Mutating a minibinder against an octopus SCP domain-containing protein

The target is an SCP domain-containing protein from Octopus bimaculoides.

Target sequence: MCHCSFLIGSLSDTEEYYMVSAHNTLRRRTNKQELKWSPYLSRWANYIIRCDEEYPGPRSAYTNFGKLFTSDRDKDQVLRVGNRKWYRRNCAVYHVVFQWGNEGYDVTRELQTGCRTPSDRDTCNHNTNIMADDIENVGCAALDCLNFKQLTCIYK

Starting minibinder: MSEESKKTLKELKSLIKKVKKGDDDAEEELMQIVFDLFDIFFATGSKKLRKDIIEIFEIVARDLEKTGEPQAAMSVNILLGRALQ

Computed backbone of the complex, before any changes:
């Protein structure tokens, strides 16, 4: 069974590993220094994450907010290893990171085709934060909400 | 407020002065103490300590707002709102 620890908003060690790995996969596309997991930033995210509002981390850090709607996407990713015990929805939360990192990126051509001007910034602000040159650390929290999981990641 | 709570508040105020100068390490130390106080609020059986922690949060949030750190102040206010429920 894929055991993700989104029961109370904290990530399991396995989910933490996937979260860091997803970020660093994206950062390697542009030869950025890899991020390290920050228990401090994760703790901050855990205390401020809410289902009904998006609260950023400290001013010296960047914050990404995302939603993973569990009704449609997670059900399509059922693992075939062992019967019903593998709902991939919890293990798919790192897919939100790929959605962020692919803003303005044409996956088929492997090229950044959008997010090249300030006028595109609102559609690409998550990717901008992930790719920042002045960050070394990432910490995330996820929270089960009625129809989605809320994800908050803080970069510093 | 107890003497221990006053000492903690004094330390937090000292850290807030460093945060005003842009000291990121002081911000981390400040918020780690705030998070610890929040956890203590729910773990303690002492009504006096819970009242002290609320008062500390109110002061810290106000002081952070004055230093131009609205996101840290907002985080403290979120914790304050959760503690008052």
């Amino acid at each position: 069974m894929c055991h993700c620890s989104f029961l109370i908003g904290s990530l399991s060690d396995t989910e933490e590993y996937y979260m860091v790995s997803a970020h660093n996969t994206l950062r390697r596309r542009t030869n950025k220094q890899e991020l390290k997991w920050s228990p401090y930033l994760s703790r901050w995210a855990n205390y401020i994450i809410r289902c009904d509002e998006e609260y950023p981390g400290p001013r010296s850090a960047y914050t990404n907010f995302g939603k993973l709607f569990t009704s449609d996407r997670d059900k399509d990713q059922v693992l075939r290893v062992g019967n019903r015990k593998w709902y991939r929805r919890n293990c798919a939360v790192y897919h939100v990171v790929f959605q962020w990192g692919n803003e303005g990126y044409d996956v088929t051509r492997e090229l950044q085709t959008g997010c090249r001007t300030p006028s595109d910034r609102d559609t690409c602000n998550h990717n901008t934060n992930i790719m920042a040159d002045d960050i070394e650390n990432v910490g995330c929290a996820a929270l089960d909400c009625l129809n989605f999981k809320q994800l908050t990641c803080i970069y510093k | 407020m107890s003497e221990e709570s006053k000492k903690t508040l004094k330390e937090l105020k000292s850290l807030i002065k460093k945060v005003k100068k842009g000291d990121d390490d002081a911000e981390e130390e400040l918020m780690q103490i705030v998070f610890d106080l929040f956890d203590i609020f729910f773990a303690t059986g002492s009504k006096k300590l819970r009242k002290d922690i609320i008062e500390i949060f109110e002061i810290v949030a106000r002081d952070l707002e004055k230093t131009g750190e609205p996101q840290a102040a907002m985080s403290v206010n979120i914790l304050l709102g959760r503690a008052l429920q």

All structures and binding changes here are computer predictions, not laboratory measurements.

The first trial takes the starting design as its template and mutates glutamate 28 to leucine, in helix 2, where the glutamate rests against target Tyr40. The Leu28 variant is predicted to bind the target far worse. The model cannot place it reliably, so there are no new contacts to explain the loss.

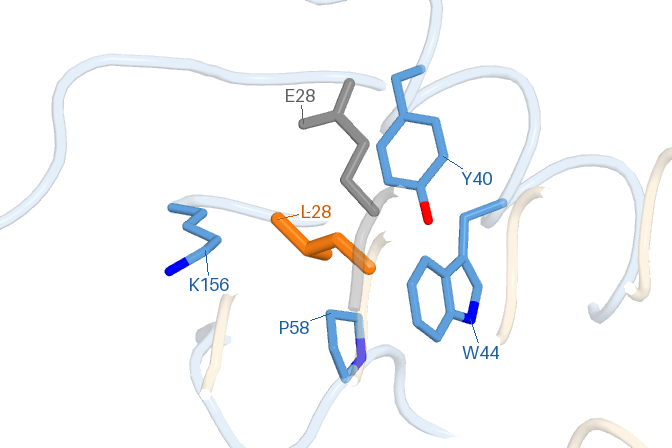
Glutamate 28 to leucine, with the old side chain gray, the new one orange, and target Tyr40, Trp44, Pro58 and Lys156 blue. Throughout, dashed lines are the polar contacts of just the one model drawn; the text goes by what most predictions agree on, which may be fewer bonds.

The second trial changes aspartate 24 to glutamate in the same template. This helix 2 aspartate forms a salt bridge with target Lys156. The short version for Glu24: worse predicted binding. No dependable complex emerges, but since the charge is unchanged, side-chain length may matter here.

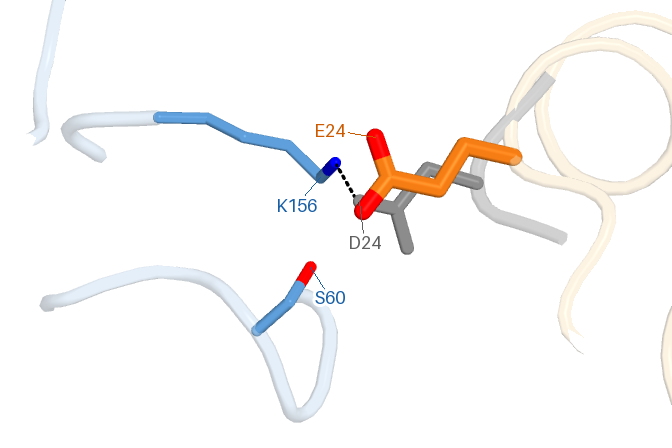
Aspartate 24 to glutamate, near target Ser60 and Lys156.

The third trial mutates glutamine 71 to arginine in helix 4. The glutamine touches Pro56 and Arg59 in a target loop and hydrogen-bonds to the backbone of Arg59. The predicted consequence for complex formation is a large gain, and this variant becomes the template. Arg71 lies against target Pro56 and Pro58 and hydrogen-bonds to the backbone of Gly57, Pro58 and Ala61. Its long reach and multiple hydrogen-bond donors probably suit the loop's exposed carbonyls. Binder Gly22 and Asp24 also engage target Arg59, while binder Ser75 loses its hydrogen bond to target Trp44.

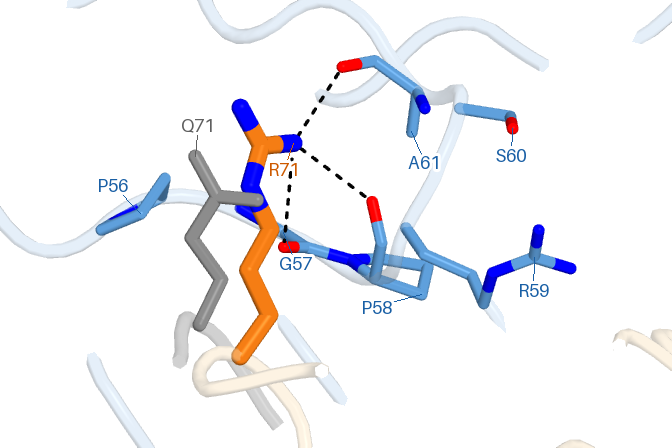
Glutamine 71 to arginine, beside target residues Pro56 through Ala61.

The fourth trial combines aspartate 39 to methionine with arginine 71 to leucine. Asp39, in helix 2, forms a salt bridge with target Arg43 and a hydrogen bond with Tyr47, while Arg71 holds the target loop. Predicted binding goes down sharply, and the template stands. The variant has no reliable placement. Neither new side chain can reproduce the old polar bonds, so either could be responsible.

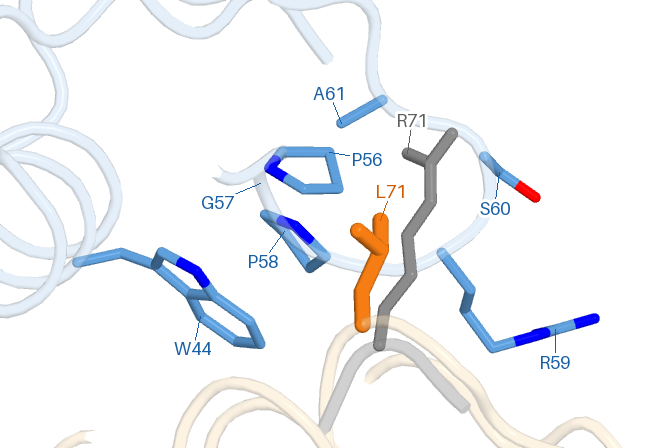
Arginine 71 to leucine, overlaid on the template's pose near target Trp44 and Pro56 through Ala61.

The fifth trial changes glutamate 29 to lysine in helix 2 and glycine 81 to lysine in helix 4. Neither original residue touches the target consistently. In the model, the pair renders the binder stickier toward the target, and both mutations enter the template. The lysines make no steady contacts either, but binder Glu27 settles against target Trp44, and binder Ser75 recovers its hydrogen bond to that ring. The benefit may be indirect, perhaps through altered charge or a steadier helix, and cannot be assigned to either mutation.

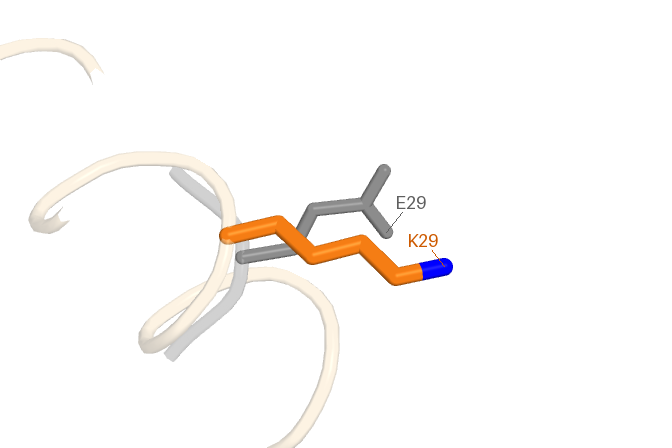
Glutamate 29 to lysine, with no target residue near enough to draw.

The sixth trial mutates arginine 71 to methionine, replacing the residue that meets the target loop's prolines and backbone. The Met71 variant is expected to bind far worse, so arginine stays. Methionine keeps only the contact with target Pro56, which suggests that a long side chain is insufficient without hydrogen bonds to the loop.

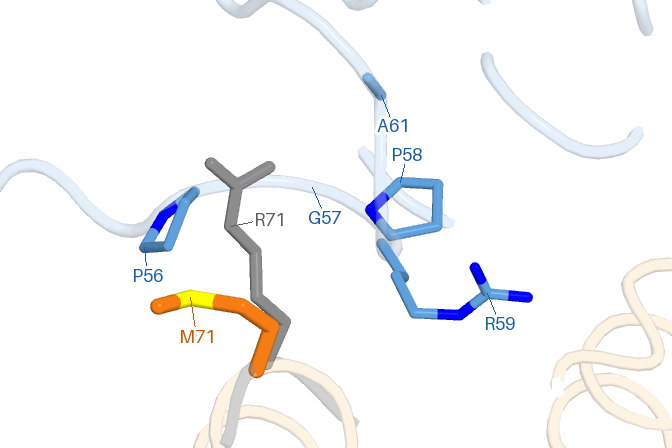
Arginine 71 to methionine, beside target Pro56, Gly57, Pro58, Arg59 and Ala61.

The seventh trial pairs phenylalanine 35 to arginine with leucine 79 to isoleucine. Phe35, in helix 2, nestles among target Arg43, Trp44 and Tyr47, and Leu79 meets that same tyrosine from helix 4. The short version for this pair: much weaker predicted binding, and no change of template. How the variant would sit is uncertain. Trading an aromatic ring for a positive charge beside target Arg43 is a plausible cause, though isoleucine's different branching may contribute.

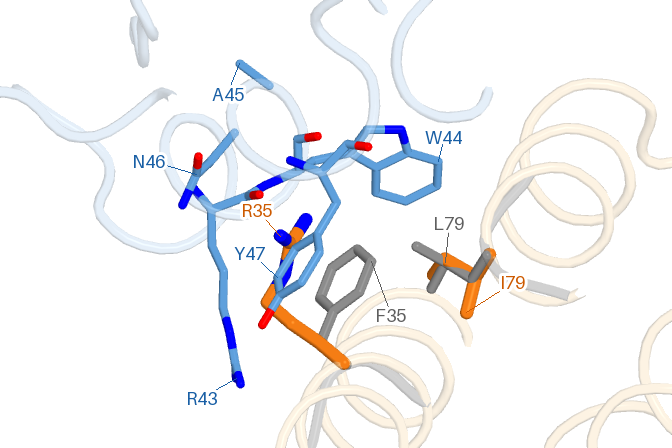
Phenylalanine 35 to arginine and leucine 79 to isoleucine, overlaid on the template's pose near target Arg43, Trp44 and Tyr47.

The eighth trial changes glycine 22 to arginine and isoleucine 78 to leucine. Gly22, in a binder loop, hydrogen-bonds through its backbone to target Arg59, while Ile78 in helix 4 touches target Ile48 and Tyr55. The computed consequence for complex formation is a gain, and both mutations join the template. Arg22 keeps the backbone bond and also leans on Arg59, and Leu78 adds target Arg50 to its partners. Binder Arg71 gives up its bond to target Gly57 and its packing against Pro58. Added packing at either mutated site may outweigh those losses.

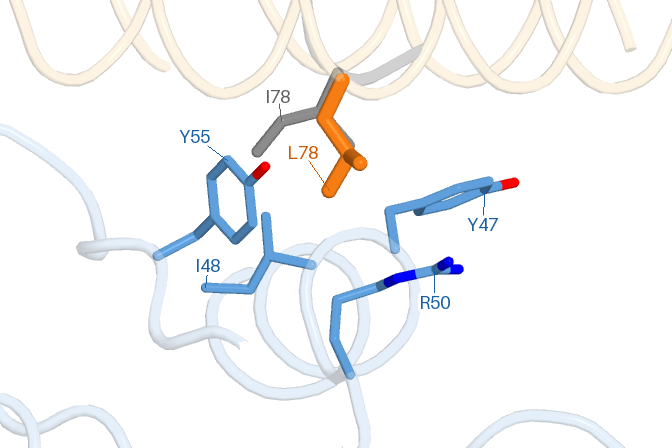
Isoleucine 78 to leucine, among target Tyr47, Ile48, Arg50 and Tyr55.

The ninth trial mutates glutamate 27 to methionine in helix 2. The glutamate touches target Trp44, Pro58 and Arg59 and hydrogen-bonds to the backbone of Arg59. Predicted binding stays about level, and the template keeps glutamate. Met27 touches only Trp44, and other binder contacts with Arg59 fall away. New packing, of binder Arg71 against target Gly57 and Pro58 and of binder Ala72 against Trp44, may compensate.

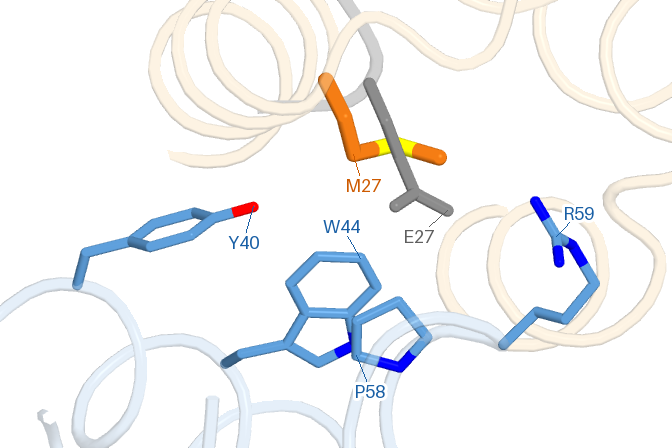
Glutamate 27 to methionine, near target Tyr40, Trp44, Pro58 and Arg59.

The tenth trial combines aspartate 36 to serine in helix 2 with alanine 72 to valine in helix 4. Asp36 forms a salt bridge with target Arg43, and Ala72 just grazes target Trp44. The pair renders the modelled binder less sticky and is not kept. Ser36 hydrogen-bonds to Arg43, and Val72 rests against Trp44. The lost charge pairing may be the cost, although valine's extra bulk cannot be ruled out.

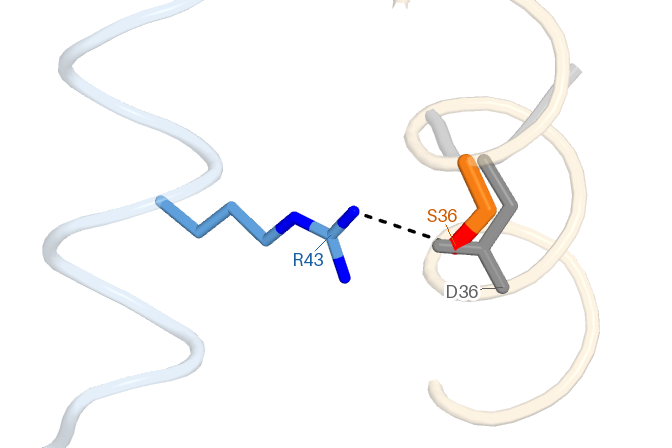
Aspartate 36 to serine, beside target Arg43.

The eleventh trial changes leucine 78 to lysine and lysine 81 to asparagine, both in helix 4. Leu78 contacts target Ile48, Arg50 and Tyr55, whereas Lys81 only brushes target Glu53 and Tyr55. This variant is predicted to bind far worse and is set aside. Lys78 keeps Tyr55 and gains a salt bridge with Glu53, but leaves Ile48 and sits near the positive Arg50. Asn81 makes no lasting contact. Charge repulsion and lost hydrophobic packing probably outweigh the new bridge, though the mutations are not tested separately.

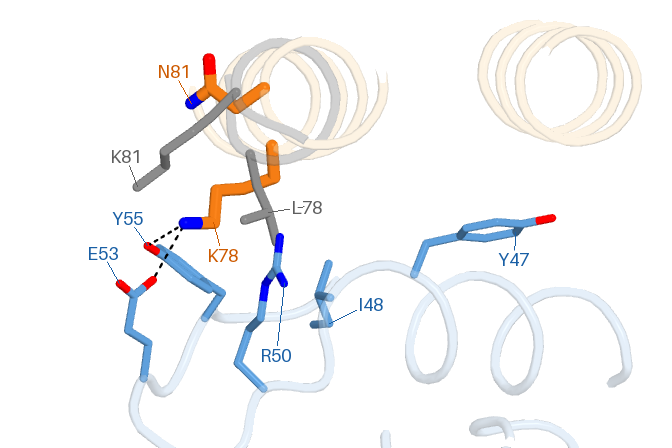
Leucine 78 to lysine and lysine 81 to asparagine, near target Ile48, Arg50, Glu53 and Tyr55.

The twelfth trial pairs glutamate 28 to methionine with leucine 79 to glutamine. The old residues lie against target Tyr40 and Tyr47, respectively. In short, computed binding is much worse, and the template stands. With no trustworthy complex, the cause is unclear, although polar glutamine may cover the tyrosine ring less well than leucine.

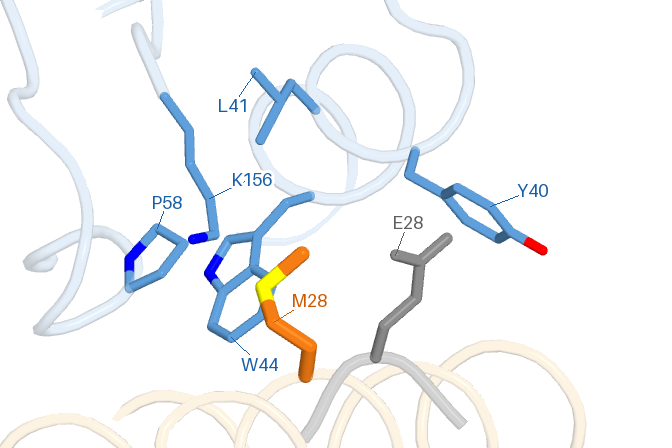
Glutamate 28 to methionine, near target Tyr40, Trp44, Pro58 and Lys156.

The thirteenth trial mutates arginine 22 to tyrosine and glutamate 28 to leucine. Arg22 touches and hydrogen-bonds to target Arg59, and Glu28 touches target Tyr40. The predicted consequence is a large loss, so neither mutation is retained. Tyr22 still meets Arg59 but lacks the backbone bond. Leu28 bonds through its backbone to Tyr40 and reaches target Trp44, Pro58 and Lys156, while binder Asp24 loses its bridge to Lys156, and binder Glu27 and Phe35 lose some packing. The new contacts may come at the expense of better ones, consistent with Leu28 faring poorly alone.

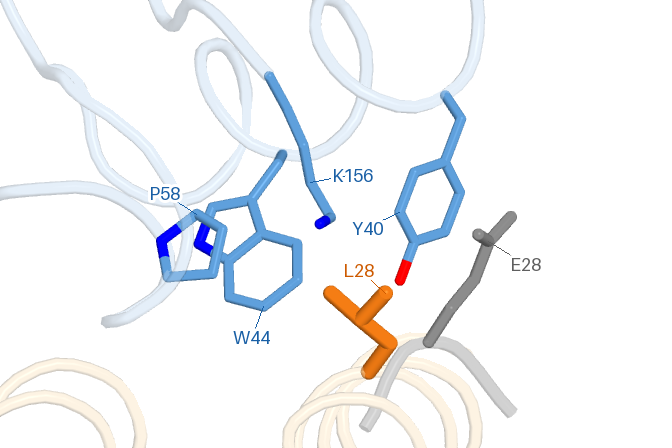
Glutamate 28 to leucine, among target Tyr40, Trp44, Pro58 and Lys156.

The fourteenth trial changes glutamine 32 to aspartate and glutamate 69 to isoleucine. Gln32, in helix 2, touches target Tyr40 and hydrogen-bonds to Arg43, while Glu69, in a binder loop, touches target Arg59. Modelled binding goes down steeply, leaving the template unchanged. Asp32 forms a salt bridge with Arg43 but leaves Tyr40. Ile69 has no steady partner, and binder Arg22 loses its bond to Arg59. The new bridge apparently cannot repay these combined losses.

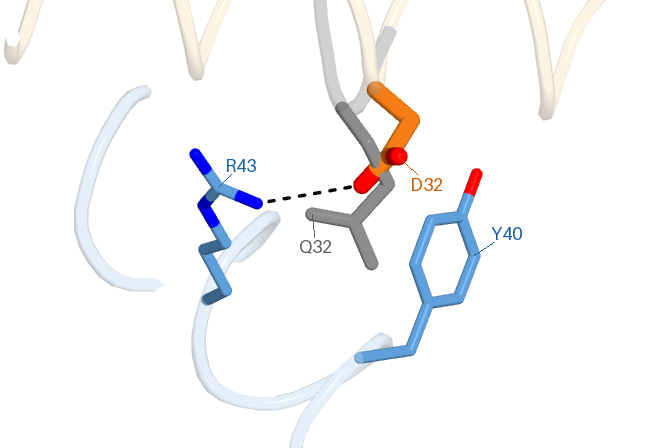
Glutamine 32 to aspartate, beside target Tyr40 and Arg43.

The fifteenth trial mutates phenylalanine 35 to alanine, at the site facing target Arg43, Trp44 and Tyr47. In the prediction, this renders the binder far less sticky, and phenylalanine stays. The model finds no convincing placement. Because alanine adds no charge, the missing ring is the likely cause.

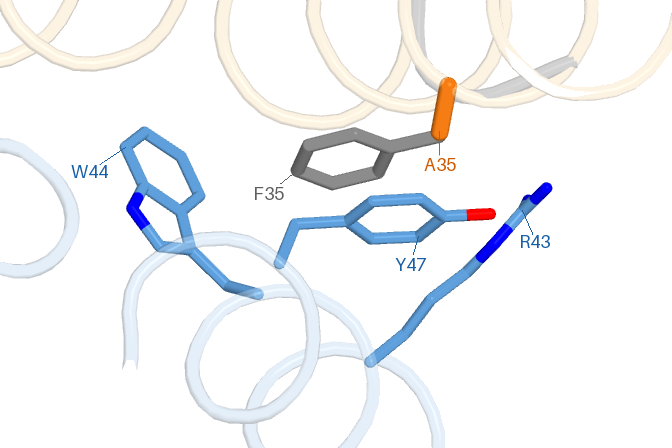
Phenylalanine 35 to alanine, overlaid on the template's pose near target Arg43, Trp44 and Tyr47.

The best design is the template from the eighth trial, carrying glycine 22 to arginine, glutamate 29 to lysine, glutamine 71 to arginine, isoleucine 78 to leucine and glycine 81 to lysine. Its interface is confidently modelled, and its predicted binding is far better than that of the starting design.

Final sequence: MSEESKKTLKELKSLIKKVKKRDDDAEEKLMQIVFDLFDIFFATGSKKLRKDIIEIFEIVARDLEKTGEPRAAMSVNLLLKRALQ

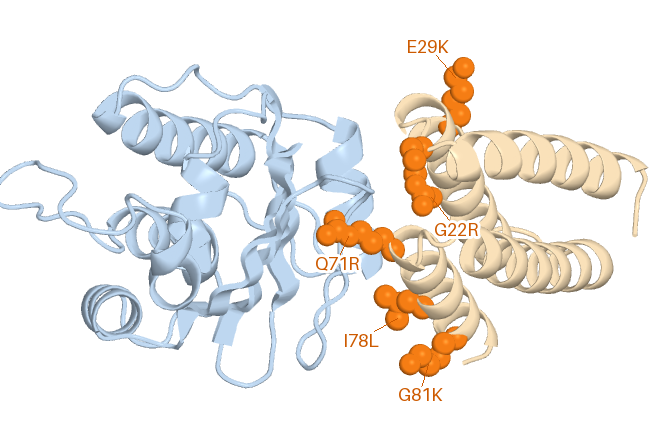
The final complex, with the target pale blue, the binder pale orange and side chains that differ from the start as orange spheres.

The predictions favor a binder that covers target Trp44, Tyr47, Ile48 and Tyr55 with nonpolar side chains: an aromatic ring at binder position 35, supported by Met31, Phe38 and leucines at 78 and 79. They favor arginine at 71 for hydrogen bonds to the target loop's backbone. Around this core, the preferred design offers Asp36, Asp39 and Gln32 to target Arg43, Glu28 to target Tyr40, the short Asp24 to target Lys156 and Arg59, and Arg22 and Glu69 to that same Arg59. Binder position 27 tolerates methionine, and the lysines at 29 and 81 are favored as a pair.

The predictions argue most directly against removing the ring at binder position 35, lengthening Asp24, or placing hydrophobic residues at 28 or 71. Paired mutations also suggest avoiding a positive charge at 78, a polar residue at 79, and loss of the acids facing target Arg43.